Edits to an antibody Fv directed at the toxin RelE

The binder covers a highly charged surface of the addiction module toxin RelE from Collinsella sp. AM13-34, made up of a helical stretch, a neighbouring strand, adjoining loops and the N-terminal segment. Arginines and lysines dominate, alongside a few acidic and hydrophobic side chains. All structures and binding outcomes here are computed, not measured.

Target sequence: MSVARFKVEFYDKTAEKEYLSLDGSVRAMVDKGIARLALRADEIGKPLSGLLAGCRELKFRTDGIRVIYRIRDGYFTCWFVG

Starting Fv sequences: VH: EVQLVESGGGLVQPGGSLRLSCAASGFTFSNYRIHWVRQAPGKGLEWVGWIQLYDRETDYADSVKGRFTISADTSKNTAYLQMNSLRAEDTAVYYCARLASDSTYWGQGTLVTVSS VL: DIQMTQSPSSLSASVGDRVTITCRASQDIDDALAWYQQKPGKAPKLLIYSDDDLASGVPSRFSGSGSGTDFTLTISSLQPEDFATYYCQQYYDLPFTFGQGTKVEIK

Co-folded model of the target and the binder:
């Protein structure tokens, strides 16, 4: 079993509230994605440019849901777009 | 710039052992993961295993668990694949690779032939 | 383990043709799907990642689509340098697994 390399933080309280408002099946999918980021945030996702330069995004099968995140100092900070 | 170079392939008898090397340059070795991927002649690609260099954690495909060991020497920027109890079906070109979603770097491959 | 089933195993096409290759995952892998091109004696080259994102330096005639379990690589107008074998790969979970390959040959 690989040890988690990164710890998750929400960008702000709004991001946390958005996460908590997800319905059960979508939230389970996002939880799996967050678990993948905890292991491999630096190797998965798509690097972003422009105003979001330095961030990456993780897309989910559910349309319109994306996790935008930035890696710093053994953490990743995330929020949702959708 | 980023370079990975495999070495150590050759002919070996079934039941034998062989150690492959993956020399890395052009990046901070200890921050990444090195994957091993093999390809039997005329066949497709098979993931063999990986090492996470920052904590030395490894994982392996079921087909090689218990027989192959991945290790690294960070002072030499080199990963290793120790192959024991070799079988004919282990005959393949072995690649080492740095695999991120948006960018991949592969070595040229080294051929391992397991034959009597 | 996640199985990747690629179709067809081979195809013949002419320069200028539109070529479509499909890949099916045995479970939902979101968009964690890459496409590789491989020529004889060479290491695989990344074409597409995250299902539909073009890797750096790859011509725009290559595109990917799909999500979840069903994925497609399309070459809009086949060029002479595109005759090669193509592999899909999931990187959703370990072990990483590849499709069996699709050989694209000149007609």
């Amino acid at each position: 079993m690989s040890v988690a390399r990164f710890k998750v933080e929400f960008y702000d309280k709004t991001a946390e509230k958005e996460y908590l408002s997800l319905d059960g099946s979508v939230r389970a999918m996002v939880d799996k994605g967050i678990a993948r980021l905890a292991l491999r945030a630096d190797e998965i996702g798509k690097p972003l440019s422009g105003l979001l330069a330095g961030c990456r995004e993780l897309k989910f099968r559910t349309d319109g849901i994306r996790v935008i995140y930035r890696i710093r100092d053994g953490y990743f900070t995330c929020w949702f777009v959708g | 710039e980023v370079q990975l170079v495999e070495s150590g392939g050759g002919l070996v008898q079934p039941g034998g052992s062989l150690r492959l090397s993956c020399a890395a340059s052009g990046f901070t070795f200890s921050n990444y993961r090195i994957h091993w991927v093999r390809q039997a002649p005329g066949k497709g690609l098979e993931w063999v295993g990986w090492i996470q260099l920052y904590d030395r954690e490894t994982d392996y495909a079921d087909s090689v668990k218990g027989r192959f060991t991945i290790s690294a020497d960070t002072s030499k920027n080199t990963a290793y694949l120790q192959m024991n109890s070799l079988r004919a079906e282990d005959t393949a070109v072995y690649y080492c690779a740095r695999l991120a979603s948006d960018s991949t770097y592969w070595g040229q491959g080294t051929l391992v032939t397991v034959s009597s | 383990d996640i199985q990747m089933t690629q179709s067809p195993s081979s195809l013949s096409a002419s320069v200028g043709d539109r070529v479509t290759i499909t890949c099916r995952a045995s479970q939902d892998i979101d968009d964690a799907l890459a496409w590789y091109q491989q020529k004889p004696g060479k290491a695989p080259k990344l074409l597409i990642y995250s299902d539909d994102d073009l890797a750096s330096g790859v011509p725009s005639r290559f595109s990917g689509s799909g999500s979840g379990t069903d994925f497609t690589l399309t070459i809009s107008s086949l060029q002479p340098e595109d005759f090669a074998t193509y592999y899909c790969q999931q990187y959703y979970d370990l072990p990483f697994t590849f499709g069996q390959g699709t050989k694209v040959e000149i007609k």

Numbering is sequential along each chain. Binder residues are marked VH or VL, and unmarked residues belong to the target. Each candidate derives from the template, the best design so far, which is initially the starting Fv.

(1) With VH alanine 100 to glutamine and VL tyrosine 92 to isoleucine, predicted binding is better than the template's. VH Ala100 only grazes Glu43, whereas glutamine rests against it and hydrogen-bonds to the Asp42 backbone. VL Ile92 keeps the packing against Arg36 and the backbone bond to Arg40, but loses the backbone bond to Arg36. Nearby, VL Asp93 gains a salt bridge to Arg36 and VL Leu94 meets Arg40. Both edits are carried forward, with their separate contributions unresolved.

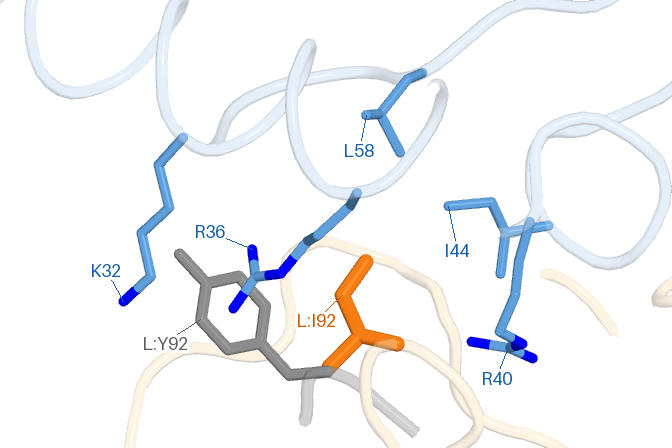
VL tyrosine 92 to isoleucine near Arg36 and Arg40, with the old side chain gray, the new one orange and target residues blue. These views use one predicted model apiece and draw its polar contacts as dashes; the description keeps to bonds found in a majority of the models.

(2) After VL aspartate 31 to glutamate, modelled binding is about the same. The longer side chain turns a marginal contact with Lys59 into a salt bridge, while VL Asp53 stops packing against Lys46. The new charge pair may barely repay the cost of shedding water. The template is unchanged.

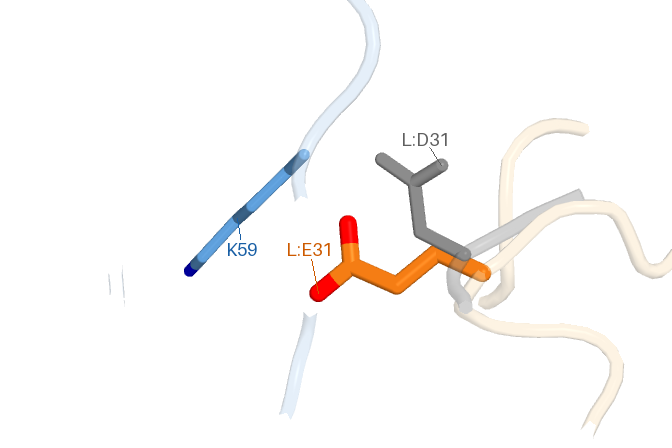
VL aspartate 31 to glutamate, beside Lys59.

(3) The candidate with VH tyrosine 54 to leucine and VL isoleucine 92 to aspartate is predicted to underperform the template. VH Leu54 still lies against Arg5 but cannot supply tyrosine's hydrogen bond. VL Asp92 exchanges packing against Arg36 for salt bridges to Lys32 and Arg36, while VL Asp93 loses its own bridge and VL Leu94 leaves Arg40. Adjacent carboxylates may compete for one arginine, although either edit could be responsible. Neither is kept.

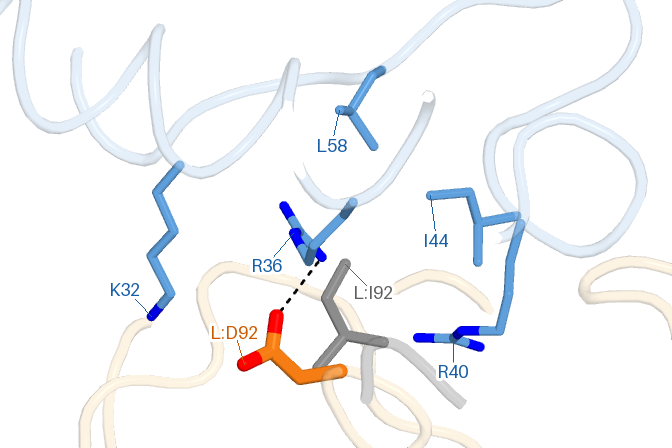
VL isoleucine 92 to aspartate, with Lys32, Arg36 and Arg40.

(4) Combining VH glutamate 57 to aspartate with VL aspartate 28 to glycine seems binding-neutral in the model. VH Asp57 hydrogen-bonds to the Val3 backbone instead of packing against that residue. VL Gly28 gives up packing and a salt bridge with Arg61, and merely brushes Arg36. Either the changes are minor or they offset each other, and the template stands.

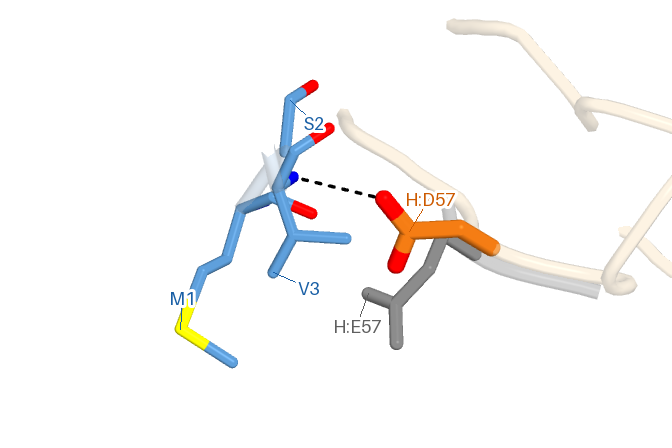
VH glutamate 57 to aspartate, near Met1, Ser2 and Val3.

(5) With VH glutamate 57 to aspartate and VL aspartate 93 to asparagine, computed binding is worse than the template's. VH Asp57 again bonds to the Val3 backbone, and here also touches Ser2. VL Asn93 reduces the salt bridge with Arg36 to a hydrogen bond, preserving shape but removing charge attraction. The pair is discarded.

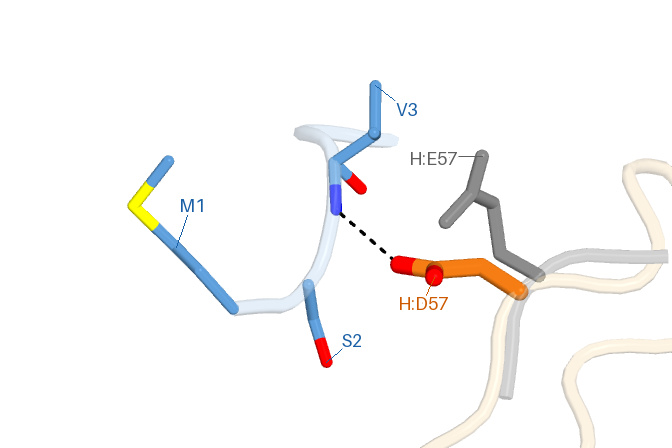
VH glutamate 57 to aspartate, facing the target's Met1 to Val3.

(6) After VH glutamate 57 to aspartate alone, predicted binding is about the same. Packing shifts from Val3 to Ser2 and the bond to the Val3 backbone returns, without net benefit, so the template stays. By inference, the loss in candidate 5 comes from removing the charge of VL Asp93, while the Arg61 bridge removed in candidate 4 is dispensable.

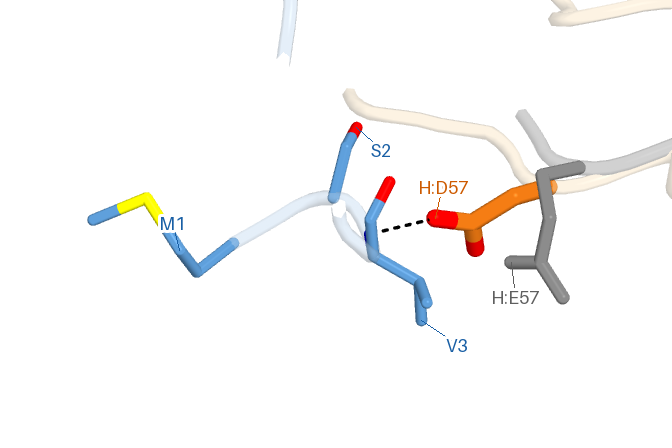
VH glutamate 57 to aspartate, alongside Ser2 and Val3.

(7) The candidate with VH serine 101 to aspartate and VL aspartate 31 to tyrosine underperforms the template in modelled binding. VH Asp101 gains a salt bridge to Arg56, but its backbone pairing moves from Glu43 to Asp42 and the bond to Gly45 disappears. VH Gln100 also loses its bond to the Asp42 backbone, though it still contacts that residue. VL Tyr31 lies against Lys59 and Arg61. Disturbed backbone bonding in CDR-H3, added bulk in CDR-L1, or both may explain the result. Neither edit is retained.

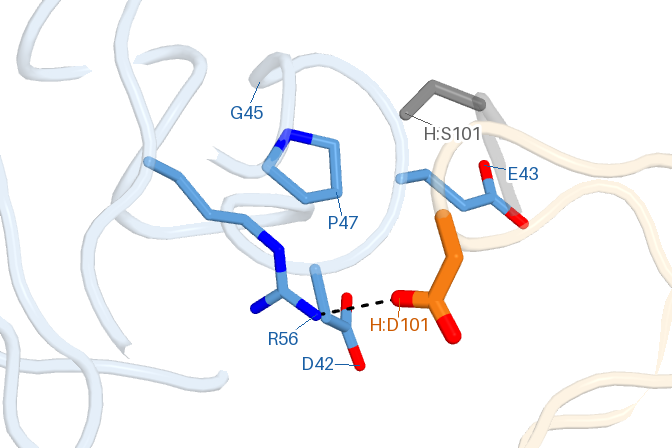
VH serine 101 to aspartate, among Asp42, Glu43, Gly45 and Arg56.

(8) Changing VH glutamate 57 to glutamine seems to help predicted binding. Glutamate contacts only Val3, whereas glutamine packs against both Ser2 and Val3 and hydrogen-bonds to the Val3 backbone. Aspartate makes such a bond without benefit, so the advantage plausibly lies in combining longer reach with an uncharged amide, which is easier to bury. This candidate becomes the template.

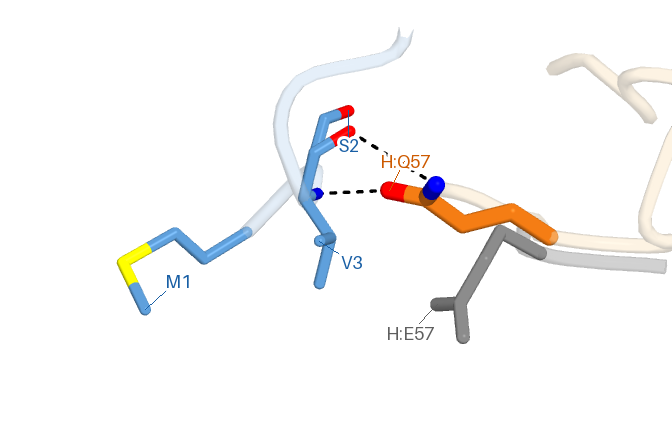
VH glutamate 57 to glutamine, with Met1, Ser2 and Val3.

(9) With VH tyrosine 54 to serine, expected binding is on par with the template's. The ring's packing against Arg5 is largely lost, while the VH Asn31 backbone gains a hydrogen bond to that arginine. The ring appears dispensable, or its loss is compensated. The edit is not adopted.

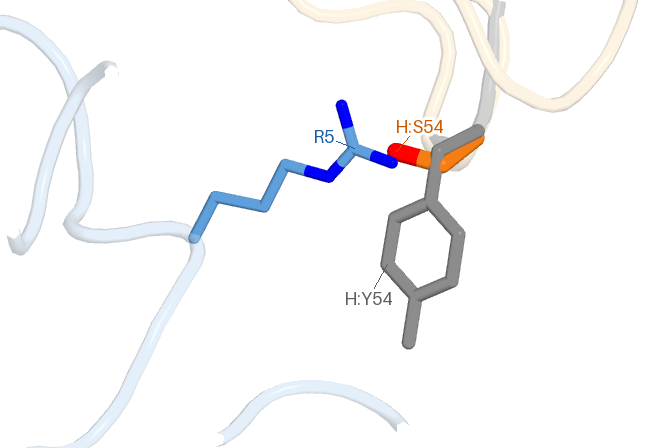
VH tyrosine 54 to serine, beside Arg5.

(10) After VL tyrosine 91 to isoleucine, predicted binding is far weaker. The residue keeps its backbone bond to Arg40 but no longer packs against Ile44. In addition, VL Ile92 loses its backbone bond to Arg40 and VL Asp30 its salt bridge to Arg36. A shorter, branched side chain probably cannot support this part of the interface as tyrosine does. Tyrosine stays.

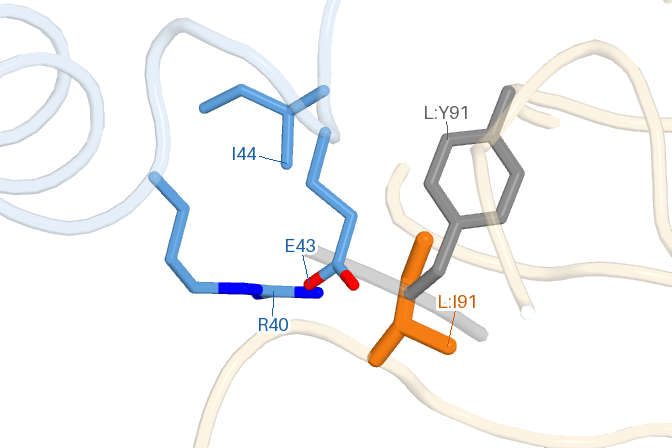
VL tyrosine 91 to isoleucine, with Arg40, Glu43 and Ile44.

(11) The candidate with VH aspartate 59 to glutamate and VL aspartate 53 to serine parallels the template in computed binding. VH Glu59 reaches Ser2 with a hydrogen bond, where aspartate has no lasting contact. VL Ser53 replaces packing and a salt bridge at Lys46 with a hydrogen bond. The effects may be small or may cancel, and the template is unchanged.

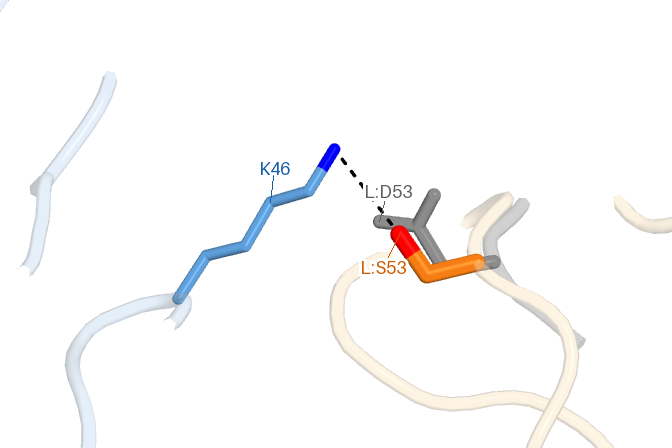
VL aspartate 53 to serine, next to Lys46.

(12) Changing VL leucine 94 to glycine seems to hurt modelled binding severely. Leucine lies against Arg40, whereas glycine makes no persistent contact, and VH Arg33 also loses its packing there. The likely costs are less nonpolar cover for the arginine's long side chain and a more flexible CDR-L3. Leucine is retained.

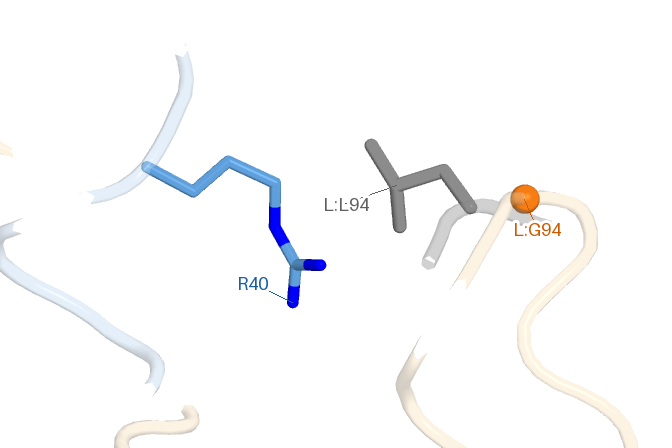
VL leucine 94 to glycine, beside Arg40.

(13) With VH serine 101 to alanine and VL aspartate 53 to serine, predicted binding is better than the template's. VH Ala101 keeps the backbone pairing with Glu43 but loses the bond to Gly45, and VL Ser53 again hydrogen-bonds to Lys46. Elsewhere, VL Asp30 meets Phe60, VL Ile92 meets Ile44, and VL Asp31 pairs backbone to backbone with Lys59. The edited residues' own contacts do not explain the gain, which may reflect closer seating of VL. Both edits enter the template.

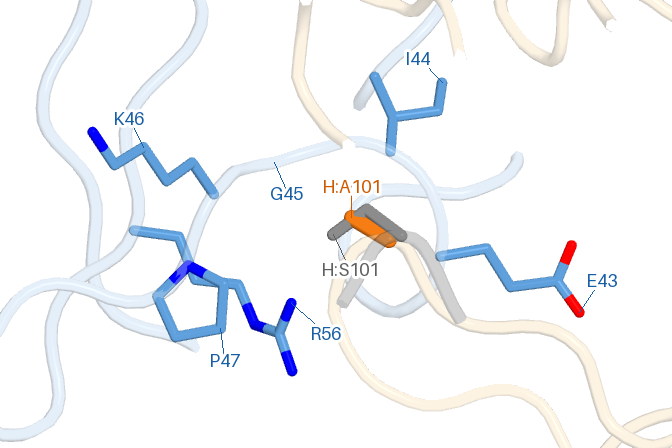
VH serine 101 to alanine, near Glu43, Ile44 and Gly45.

(14) After VH histidine 35 to lysine and VH alanine 101 to serine, expected binding is about the same. VH Lys35 converts a hydrogen bond with Glu43 into a salt bridge, and VH Ser101 recovers the bond to Gly45. Packing is lost between VH Gln57 and Val3 and between VL Leu94 and Arg40, perhaps offsetting those gains. Neither edit is carried forward.

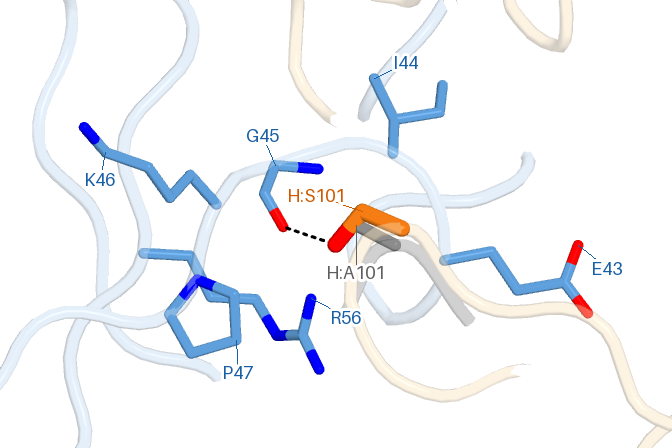
VH alanine 101 to serine, near Glu43, Ile44 and Gly45.

(15) The VL aspartate 51 to proline candidate is predicted to match the template. A salt bridge to Arg61 disappears, and proline makes no stable contact in its place. As in candidate 4, pairing with this loop arginine appears to be worth little. The template stands.

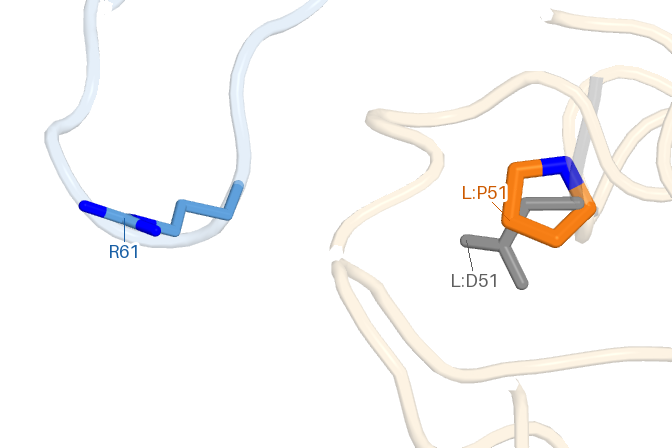
VL aspartate 51 to proline, with Arg61.

(16) Combining VH leucine 99 to isoleucine with VL aspartate 31 to tryptophan seems to hurt computed binding. Either residue at VH 99 only skims Glu43. VL Trp31 spreads over Lys59, Phe60 and Arg61 but loses the backbone pairing with Lys59, while VL Asp30 leaves Phe60 and VL Ile92 leaves Ile44. The large ring may prevent close seating, although its effect is not isolated. Both edits are dropped.

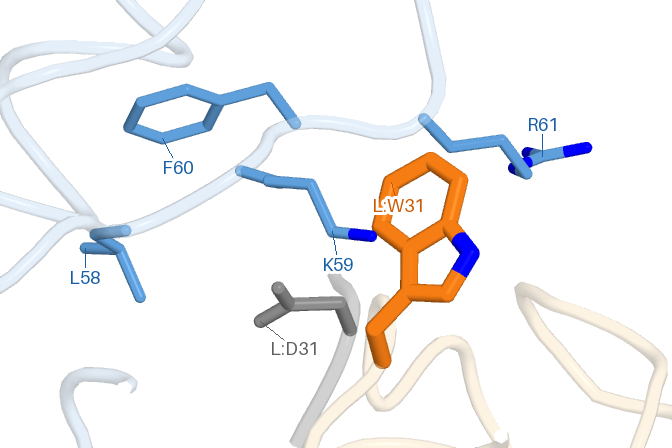
VL aspartate 31 to tryptophan, along Leu58, Lys59, Phe60 and Arg61.

(17) With VL tyrosine 91 to phenylalanine, modelled binding is worse than the template's. Phenylalanine preserves both the backbone bond to Arg40 and the packing against Ile44, so its direct contacts do not explain the loss. However, VL Ile92 no longer packs against Ile44, nor VH Gln57 against Val3. Given the larger penalty for isoleucine, ring and hydroxyl probably both matter, and tyrosine is kept.

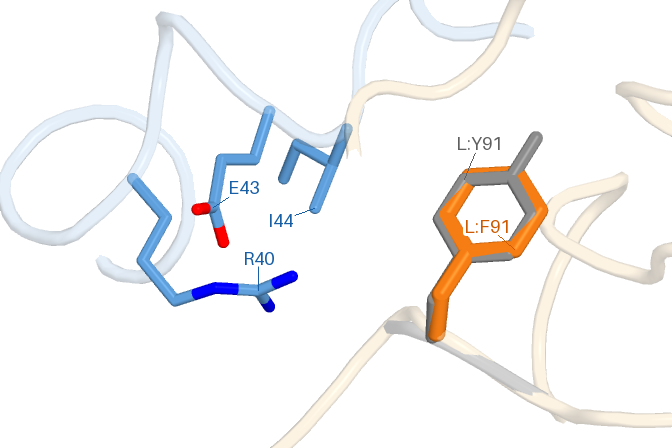
VL tyrosine 91 to phenylalanine, with Arg40, Glu43 and Ile44.

(18) After VL aspartate 30 to leucine, predicted binding is stronger. Leucine forfeits a salt bridge to Arg36 but keeps the contacts with Leu58 and Phe60, and VL Asp52 gains a bridge to Arg61. A hydrocarbon side chain probably suits this hydrophobic patch better than a carboxylate, especially as VL Asp93 still pairs with Arg36. The edit is adopted.

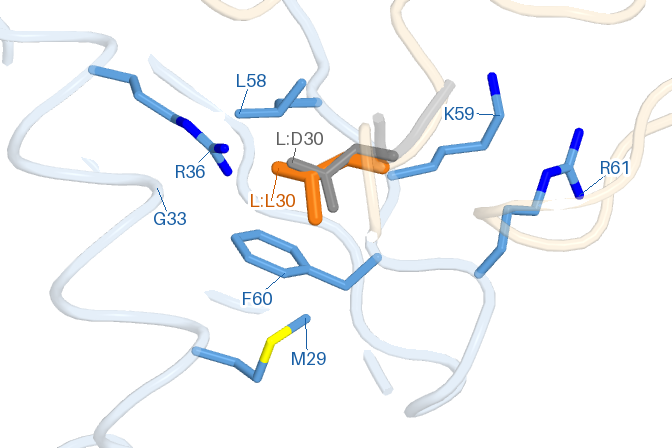
VL aspartate 30 to leucine, among Arg36, Leu58 and Phe60.

Candidate 18 is the best design overall, with a confidently modelled interface and predicted binding far better than that of the starting Fv. Its six new residues are VH Gln57, VH Gln100, VH Ala101, VL Leu30, VL Ser53 and VL Ile92.

Final Fv sequences: VH: EVQLVESGGGLVQPGGSLRLSCAASGFTFSNYRIHWVRQAPGKGLEWVGWIQLYDRQTDYADSVKGRFTISADTSKNTAYLQMNSLRAEDTAVYYCARLQADSTYWGQGTLVTVSS VL: DIQMTQSPSSLSASVGDRVTITCRASQDILDALAWYQQKPGKAPKLLIYSDDSLASGVPSRFSGSGSGTDFTLTISSLQPEDFATYYCQQYIDLPFTFGQGTKVEIK

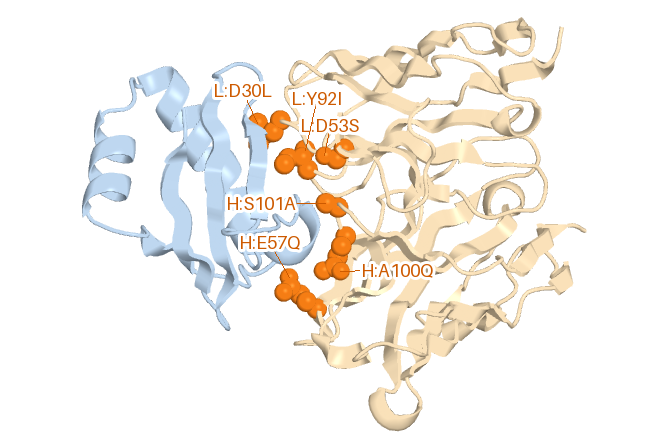
The whole final complex, with the target pale blue, the binder pale orange and side chains that differ from the start as orange spheres.

Against this target, the predictions favor a binder whose CDR-L3 fits closely around Arg36, Arg40 and Ile44, with tyrosine at VL 91, a negative charge at VL 93 and leucine at VL 94. They also favor a hydrophobic residue at VL 30 against Leu58 and Phe60, and a long neutral amide at VH 57 against Ser2 and Val3. Isoleucine at VL 92, serine at VL 53, glutamine at VH 100 and alanine at VH 101 are supported only as paired edits. The last two join the unedited VH Arg33 in engaging the acidic patch of Asp42 and Glu43.

The largest predicted penalties follow removal of the ring at VL 91 or the side chain at VL 94. Bulky aromatics at VL 31 and aspartate at VL 92 or VH 101 also appear best avoided, though each occurs only with a second edit. Despite the basic surface, extra salt bridges bring no reliable gain, and individual bridges to Arg61 appear expendable. The predictions generally favor close packing and preserved backbone hydrogen bonds over added charge.